# Fitting a minibinder to glutathione-dependent peroxiredoxin

How does a small helical protein get a grip on a surface that is partly oily and partly polar? Our site on glutathione-dependent peroxiredoxin mixes aromatic rings, prolines and leucines with hydroxyls, arginines and exposed backbone. Covering a nonpolar group is generally favorable, but a polar group stripped of its water needs a new partner.

Here is the target: MTIAVGERLPEGSLKKASPEGAEDVQVKDFFAGRKVVLFGVPGAFTPTCSTNHLPGFVENYDNILERGVDEIAVLSVNDHHVMGAWARFTGAEEKITFLADGNGAFTKALGLEADLSVAGLGVRSSRFSMLVEDGVVKELNVEDSPGKAEKSGAAKILEQI

And here is our starting minibinder, 65 residues long: SLAEDIRRLEEEAERLKAKYRRGGKLEAEFEFGARVAELFLKYGDEALPDLKRITNEFARFVKSQ

A model of the two together, with the target as the first chain:
Amino acid sequence: MTIAVGERLPEGSLKKASPEGAEDVQVKDFFAGRKVVLFGVPGAFTPTCSTNHLPGFVENYDNILERGVDEIAVLSVNDHHVMGAWARFTGAEEKITFLADGNGAFTKALGLEADLSVAGLGVRSSRFSMLVEDGVVKELNVEDSPGKAEKSGAAKILEQI
Amino acid sequence: SLAEDIRRLEEEAERLKAKYRRGGKLEAEFEFGARVAELFLKYGDEALPDLKRITNEFARFVKSQ
């Protein structure tokens, strides 16, 4: 069951990844007392994620923070080594926090998983964006198809902040 | 060499565009992404200009579909 606007984020553990390493973060602690834009991608290094979805948030970073957002984070079902490499590849680590959901547990708890097992890709994240305040979902935008980066983009979330 | 690996990636990108058109959309994007990641881990920053160029070209193709 997909998380609804007004619900609190489920508990979980993620890895905050960078080119230099990673640290464990608890979802509760990461979101506590803060206004966070969280977006999800099907996979690091894929073209749509790398050139459309993530760069949209980088380009709008200042505008989003001016609206009172404390942090912008990307979630993907990838191990933290891949996410750290992707942070370097994109050059976005100064603006975007890279959150690795390596076992997909948090993504599944959100009900935002995409089952790509037929393609041999396992269970991944849908493409989404959300606004979270103090751990409570205030806005949620989920793409109809994982290959589209339209309603989950930075332009839409900016209208909703 | 980097040059040889980049040429191979460009050839693979054309194959993956055909796969995308046939309906293997996310599969093609993930397969492409894995090859980019492999070369980035192998060559680091030296490969960045070429890898970003080829990734941008593939993403433009995807957007045009």

All the structures and binding effects we discuss are predicted by computation, and none has been measured. Each step makes one or more swaps in the parent sequence, meaning the best binder so far. Swapped residues always belong to the binder.

## The edge near target Ala85

We begin with phenylalanine in place of Leu41, on the binder's second helix, where the leucine only grazes target Ala85. Predicted binding is stronger. The ring rests against Ala85, binder Phe40 now reaches that alanine too, and binder Val36 picks up target Phe45, although contacts with target Thr46 and Pro47 loosen. The larger side chain probably closes a gap at this edge. Phe41 joins the parent sequence.

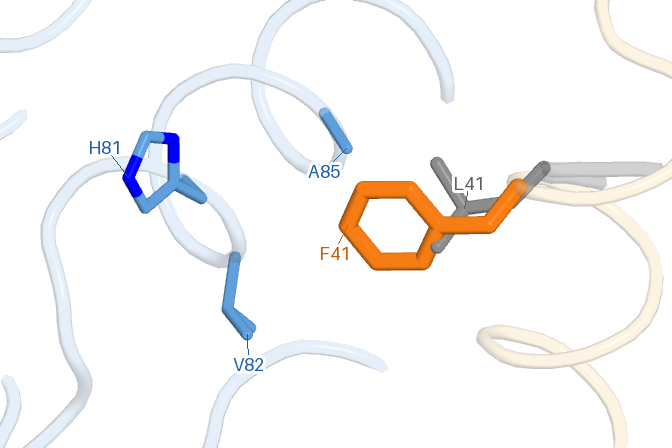
Phenylalanine in place of Leu41 near target His81, Val82 and Ala85, with the old side chain gray, the new one orange and target residues blue. These views use one predicted model apiece and draw its polar contacts as dashes; the text counts only contacts that most of the models share.

## The pocket between the target's loops

Now take methionine in place of Phe30, glycine in place of Ala47 and tyrosine in place of Thr55. Phe30 nestles among target Pro42, Gly43, Thr46, Leu116, Leu121 and Arg124. On the third helix, Ala47 has no lasting contact, while Thr55 skims target Pro47, Ser50, Thr51 and Phe89.

This combination is expected to hurt badly, and we leave it behind. Methionine keeps only target Thr46 and Leu121. Tyrosine hydrogen-bonds to target Ser50 and the backbone of Phe45 and Thr46, yet binder Phe40 and Ala59 each lose a partner. An underfilled pocket or a crowding tyrosine could outweigh the new bonds.

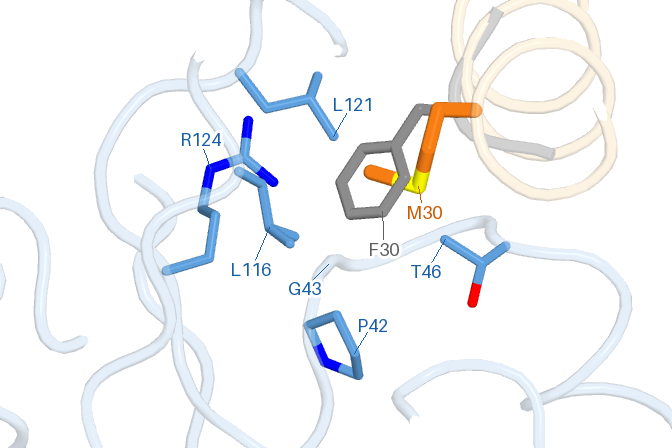
Methionine in place of Phe30, among target Pro42, Gly43, Thr46, Leu116, Leu121 and Arg124.

The next step again puts methionine in place of Phe30 and tyrosine in place of Thr55, now with leucine in place of Ile54, which has no regular partner on the target. Predicted binding is far weaker, so the parent sequence stands. Methionine loses the same contacts, and tyrosine lies against target Phe45, Pro47 and Phe89 while bonding to the Thr46 backbone. Suspicion falls on the shared swaps, though we cannot separate them here.

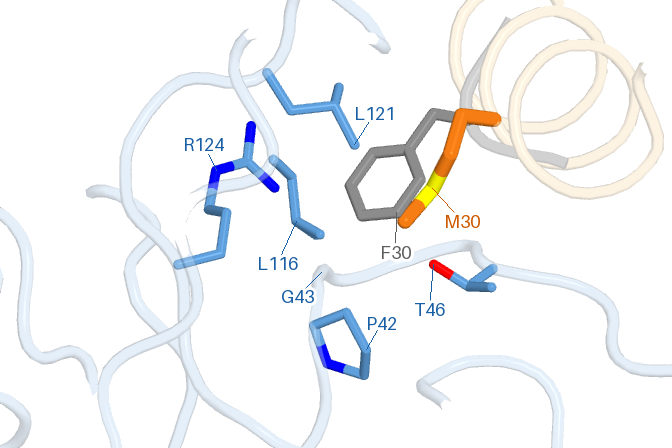
Methionine in place of Phe30, with surrounding target residues including Thr46, Leu116 and Leu121.

## Around target Phe89 and Thr48

What about lysine in place of Leu51, a third-helix residue in light contact with target Phe89? This swap alone is expected to hurt severely, and it is dropped. No reliable bound arrangement emerges. Leucine may help hold the binder's helices together beside that ring, where a charge would be costly to bury.

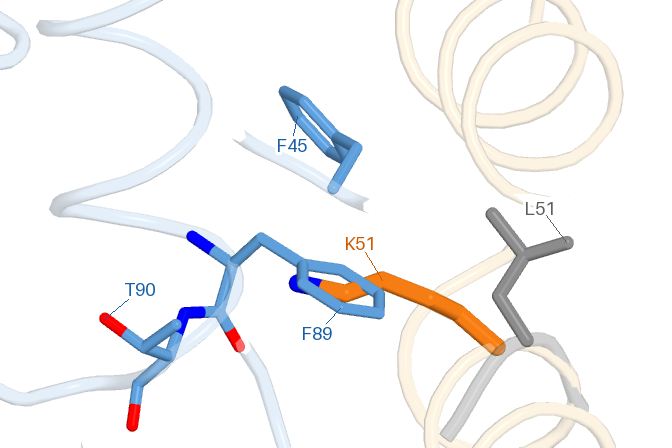
Lysine in place of Leu51, laid onto the earlier design's pose beside target Phe45, Phe89 and Thr90.

Next come glutamine in place of Glu29 and glutamine in place of Asp45. Glu29 lies against target Pro47 and hydrogen-bonds to both the backbone and side chain of target Thr48; Asp45 forms a salt bridge with target Arg88. Predicted binding is much weaker, and both acids stay. The variant cannot be placed with confidence. A carboxylate accepts hydrogen bonds through both oxygens and attracts arginine, so a neutral amide could be a poor substitute at either position.

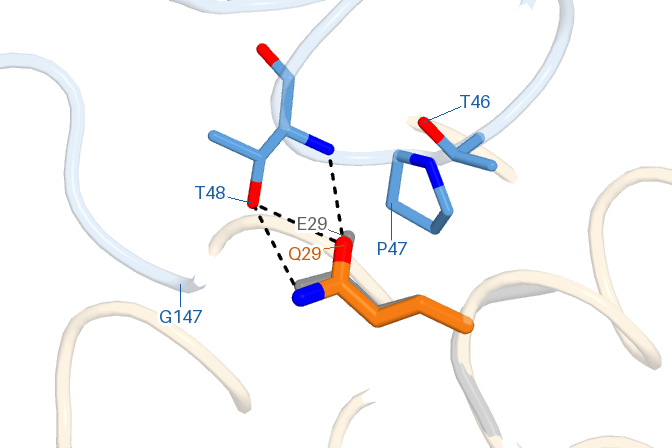
Glutamine in place of Glu29, near target Thr46, Pro47, Thr48 and Gly147.

## The nonpolar face around target Phe45

Consider glutamine in place of Val36, tryptophan in place of Leu51 and isoleucine in place of Asn56. Val36 touches target Phe45 and Phe89, Leu51 brushes that same Phe89, and Asn56 just reaches target Thr51. We expect this set to hurt greatly and do not keep it. With no trustworthy structure, we can only suggest that an amide suits those rings poorly, or that tryptophan is too bulky.

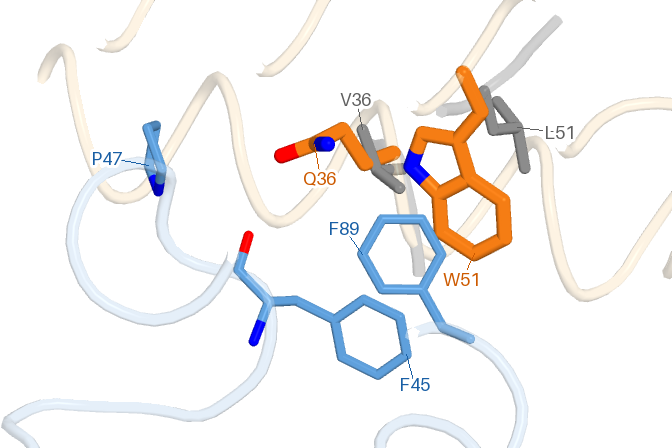
Glutamine in place of Val36 and tryptophan in place of Leu51, with target Phe45, Pro47 and Phe89.

Along the second helix, we try phenylalanine in place of Ala37 and tyrosine in place of Phe40. Both original residues touch target Phe45, and Phe40 also covers target Ala85, Arg88 and Phe89. The result is far weaker predicted binding, and neither swap survives. Binder Phe37 gains target Val82 and Ala85, but Tyr40 loses target Phe45 and Ala85, and binder Phe41 also leaves Ala85. The added bulk may simply displace its neighbors.

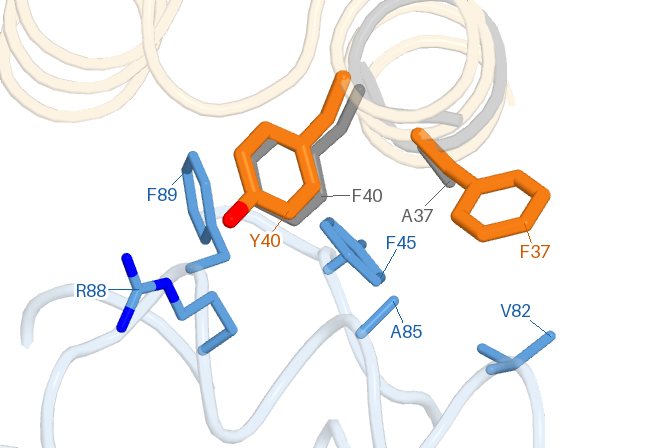
Tyrosine in place of Phe40 and phenylalanine in place of Ala37, with target Phe45, Val82, Ala85, Arg88 and Phe89.

Now we put tyrosine in place of Gly33, which sits just within reach of target Phe45 and Thr46, and methionine in place of Lys52, which lies along target Phe89. The pair is expected to hurt a great deal and is set aside. Its bound position is uncertain. Perhaps glycine lets the helix approach the target loop so closely that a ring has no room, though the lysine swap may contribute.

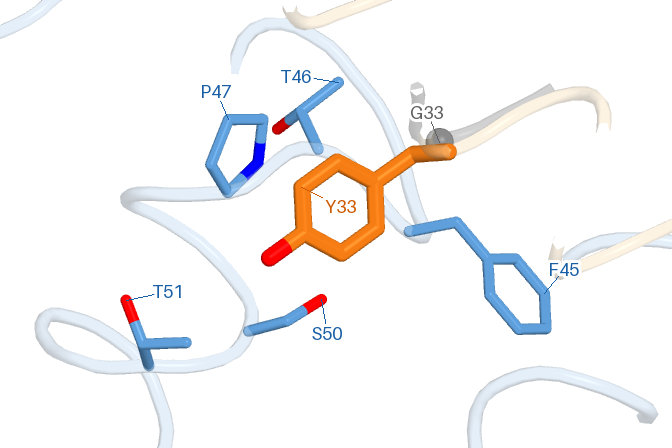
Tyrosine in place of Gly33, near target Phe45, Thr46, Pro47, Ser50 and Thr51.

## Between target Pro47 and Phe89

This step brings tyrosine in place of Phe32, tyrosine in place of Phe41 and phenylalanine in place of Leu51. The old residues meet target Pro47, Ala85 and, faintly, Phe89, respectively. Predicted binding comes out much weaker, leaving the parent sequence unchanged. Each new ring meets the same partner, while binder Lys52 loses target Phe89. Those contacts explain little; buried hydroxyls or crowding are possibilities.

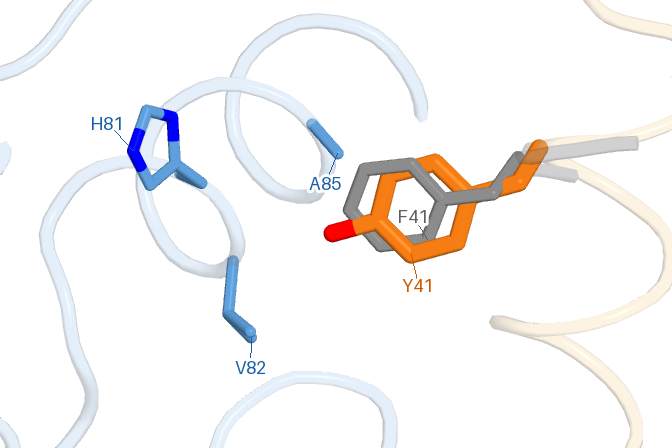
Tyrosine in place of Phe41, beside target His81, Val82 and Ala85.

Take tyrosine in place of Phe32 by itself, at the ring that leans on target Pro47. It is expected to hurt, though less than the previous combination, and phenylalanine stays. The proline contact persists, so the cost may come from a hydroxyl that loses water without finding a partner. The other swaps presumably added to the previous loss.

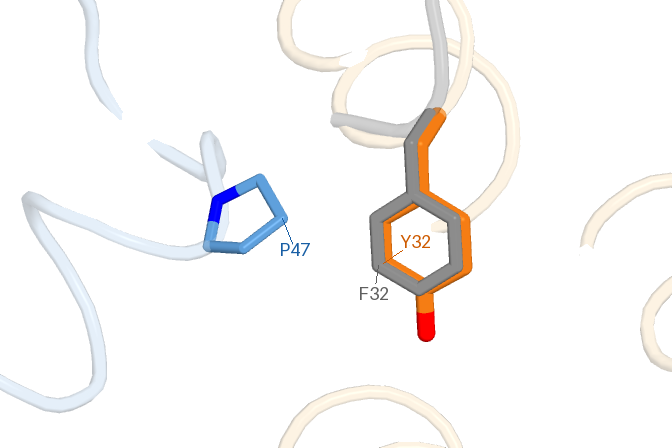
Tyrosine in place of Phe32, next to target Pro47.

Next we have aspartate in place of Ser1, phenylalanine in place of Leu48 and valine in place of Ala59. Ser1 makes no consistent contact, Leu48 rests on target Phe89, and Ala59 faces target Pro47 and Thr51. Together they make predicted binding far weaker and are discarded. The swapped positions keep their partners, but binder Val36 loses target Phe45. Extra bulk on the third helix might be nudging the binder out of position.

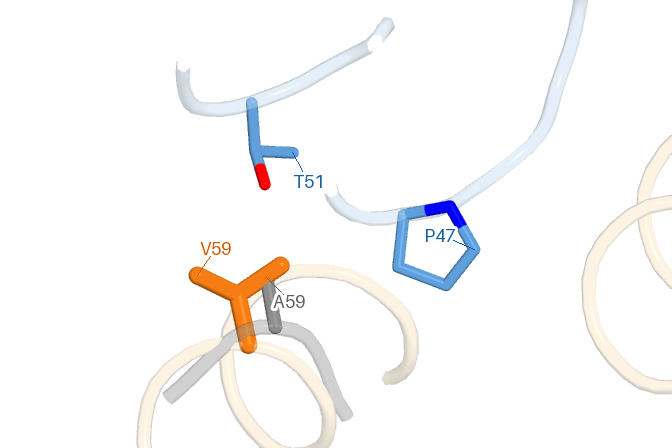
Valine in place of Ala59, with target Pro47 and Thr51.

Suppose we put isoleucine in place of Thr55, with its glancing contacts to target Pro47, Ser50, Thr51 and Phe89. Predicted binding is essentially unchanged, so threonine remains. Isoleucine sits more firmly against target Pro47, Thr51 and Phe89. Apparently a modest nonpolar side chain fits here, but closer contact brings no net benefit.

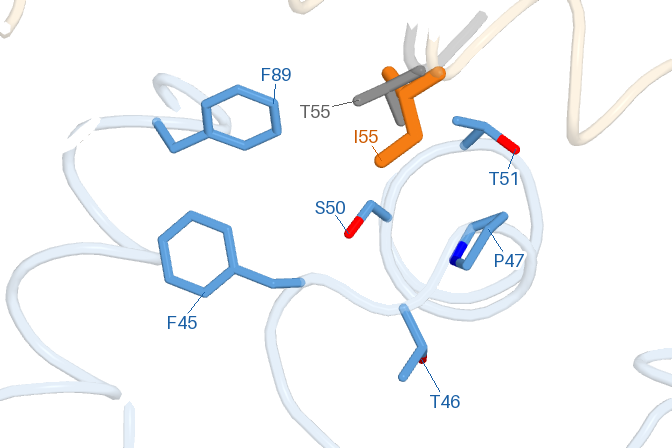
Isoleucine in place of Thr55, among target residues including Pro47, Ser50, Thr51 and Phe89.

Now try arginine in place of Leu48, over target Phe89, and glycine in place of Ala59, against target Pro47 and Thr51. This pair is expected to help, and both enter the parent sequence. Arginine keeps the ring contact and hydrogen-bonds to the backbone of target Arg88 and Phe89, while glycine only grazes the alanine's old partners. The gain could come from the new bonds, from relieved crowding, or from both.

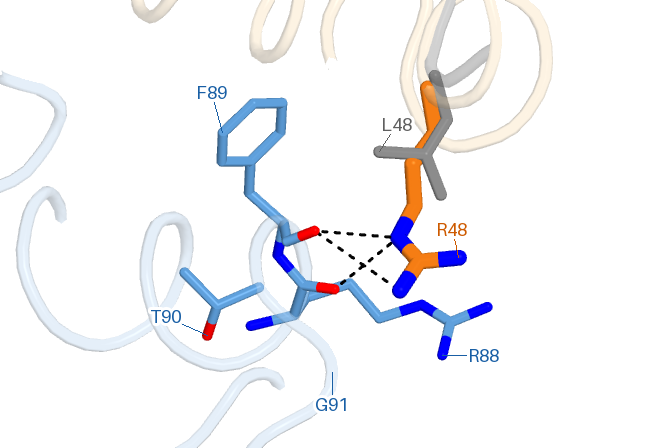
Arginine in place of Leu48, with target Arg88, Phe89, Thr90 and Gly91.

## The polar contacts at target Thr48 and Arg88

Here we combine histidine in place of Glu29, aspartate in place of Ala37 and threonine in place of Val62. Glu29 touches target Pro47 and bonds to target Thr48, Ala37 meets target Phe45, and Val62 brushes Thr48. Predicted binding is much weaker, and we keep none of them. No convincing complex forms in the model. Losing the carboxylate and pressing a charge against an aromatic ring are both plausible causes.

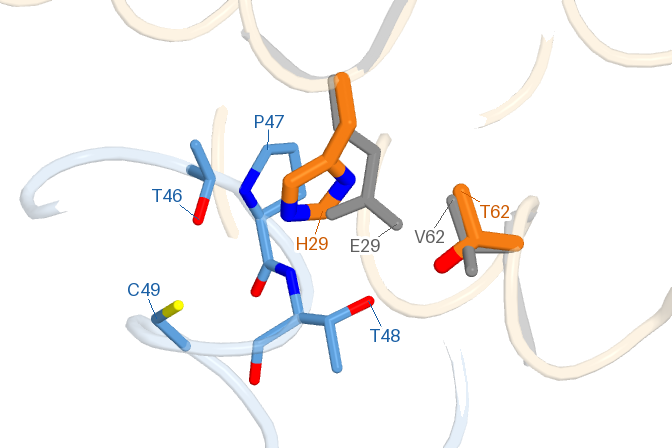
Histidine in place of Glu29 and threonine in place of Val62, laid onto the earlier design's pose near target Thr46, Pro47, Thr48 and Cys49.

Then come asparagine in place of Asp45 and alanine in place of Leu51. In the current parent sequence, Asp45 only just reaches target Arg88, while Leu51 sits against target Phe89. These swaps are expected to hurt sharply and go no further. The contacts look much the same, so the cause may be lost charge attraction or poorer packing within the binder.

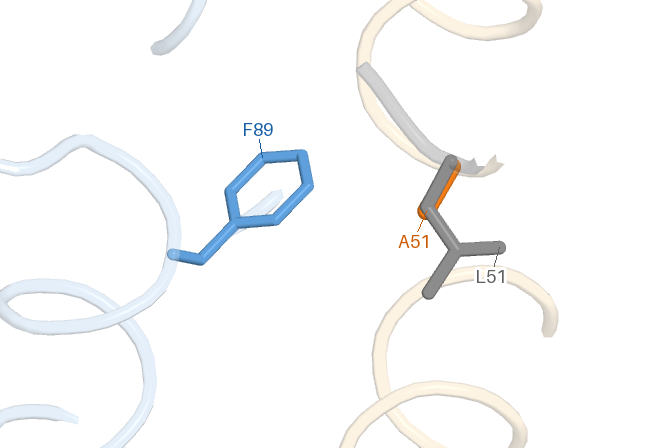
Alanine in place of Leu51, beside target Phe89.

## From target Pro146 across to Pro47

We turn to methionine in place of Leu26, which touches target Leu116 and Pro146, with methionine in place of Phe30 in the loop pocket. Predicted binding holds about level, and the parent sequence is retained. Met26 adds target Pro42, and Met30 keeps all the ring's partners except target Leu116. So methionine can serve here, at least beside Met26. That hints that binder Tyr55 contributed to the earlier losses.

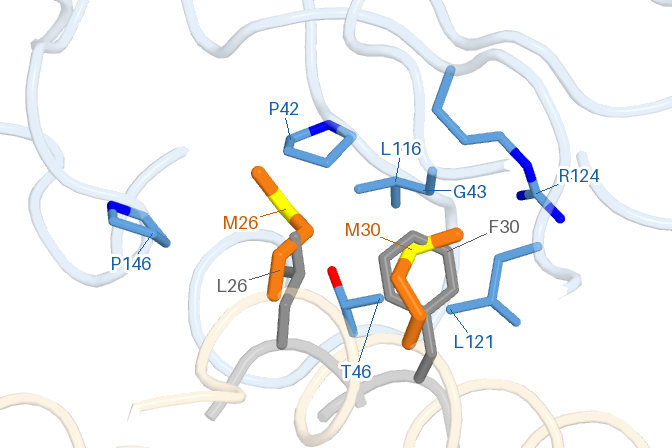
Methionine in place of both Phe30 and Leu26, with target residues including Pro42, Leu116, Leu121 and Pro146.

What happens with valine in place of Phe58 and leucine in place of Gly59? Phe58 rests on target Pro47, and Gly59 lightly touches target Pro47 and Thr51. We get far weaker predicted binding and pass over both. Valine keeps the proline contact, and leucine presses on target Pro47, Thr51 and Asn52. Farther away, binder Leu26 trades target Leu116 for Ala119, and binder Phe30 loses target Gly43 and Arg124, suggesting that the whole binder shifts.

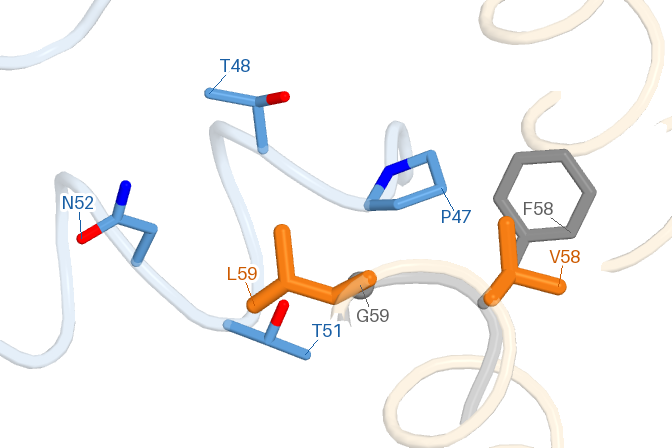
Leucine in place of Gly59 and valine in place of Phe58, near target Pro47, Thr48, Thr51 and Asn52.

Now take isoleucine in place of Leu26, leucine in place of Arg48 and isoleucine in place of Val62. Leu26 contacts target Leu116 and Pro146, Arg48 covers target Phe89 and bonds to the backbone there, and Val62 skims target Thr48. Predicted binding is stronger, and all are carried forward.

Ile62 reaches target Pro47, Ile26 keeps only target Pro146, and Leu48 retains the ring contact without the hydrogen bonds. Binder Glu29 gains target Thr46, and binder Thr55 takes up contact with target Phe89 as binder Leu51 gives it up. Better overall seating is a plausible reason, though no single swap can take the credit. The arginine's bonds appear dispensable in this setting.

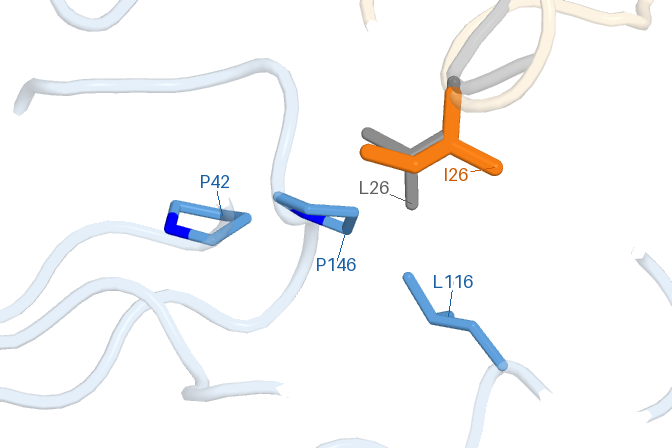
Isoleucine in place of Leu26, with target Pro42, Leu116 and Pro146.

## The interface as a whole

That gives us the best design overall: SLAEDIRRLEEEAERLKAKYRRGGKIEAEFEFGARVAELFFKYGDEALPDLKRITNEFGRFIKSQ

It differs from the start by Ile26, Phe41, Gly59 and Ile62, with position 48 back at leucine. Its predicted binding is far stronger than the starting design's, and its interface is modelled with confidence.

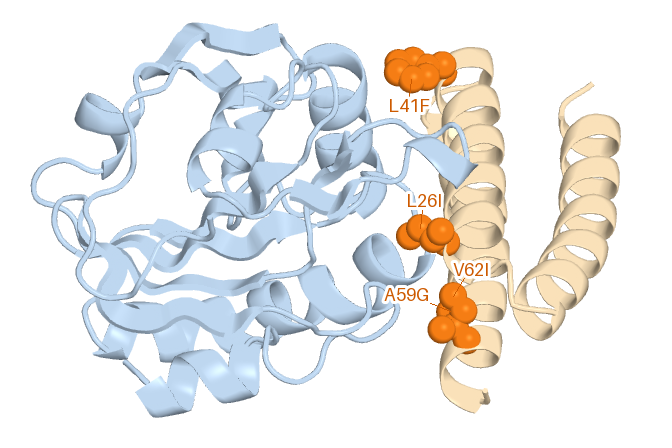
The whole final complex, with the target pale blue, the binder pale orange and side chains that differ from the start as orange spheres.

So what does this target want? The predictions favor a broad nonpolar face. Binder Val36, Ala37, Phe40 and Leu48 cover the patch formed by target Phe45 and Phe89, and binder Phe41, the only swap that helps when tested alone, extends it to target Ala85. Binder Phe32, Phe58 and Ile62 gather around target Pro47. Binder Ile26 meets target Pro146, and binder Phe30 fills the loop pocket, although paired methionines at those two positions are tolerated.

Around that face, the predictions favor keeping binder Glu29 for target Thr48, binder Asp45 for target Arg88, and binder Lys52 for the backbone of target Phe89. They also favor small residues at binder positions 33, 37 and 59 and a moderate one at 55, though most of this evidence comes from combined swaps.

The clearest things to avoid are lysine in place of Leu51 and tyrosine in place of Phe32, each expected to hurt on its own. Beyond those, be wary of polar groups on the nonpolar face and of bulk where the helices approach the target closely. In these models, a side chain that gains contacts for itself often does so while other binder residues lose theirs.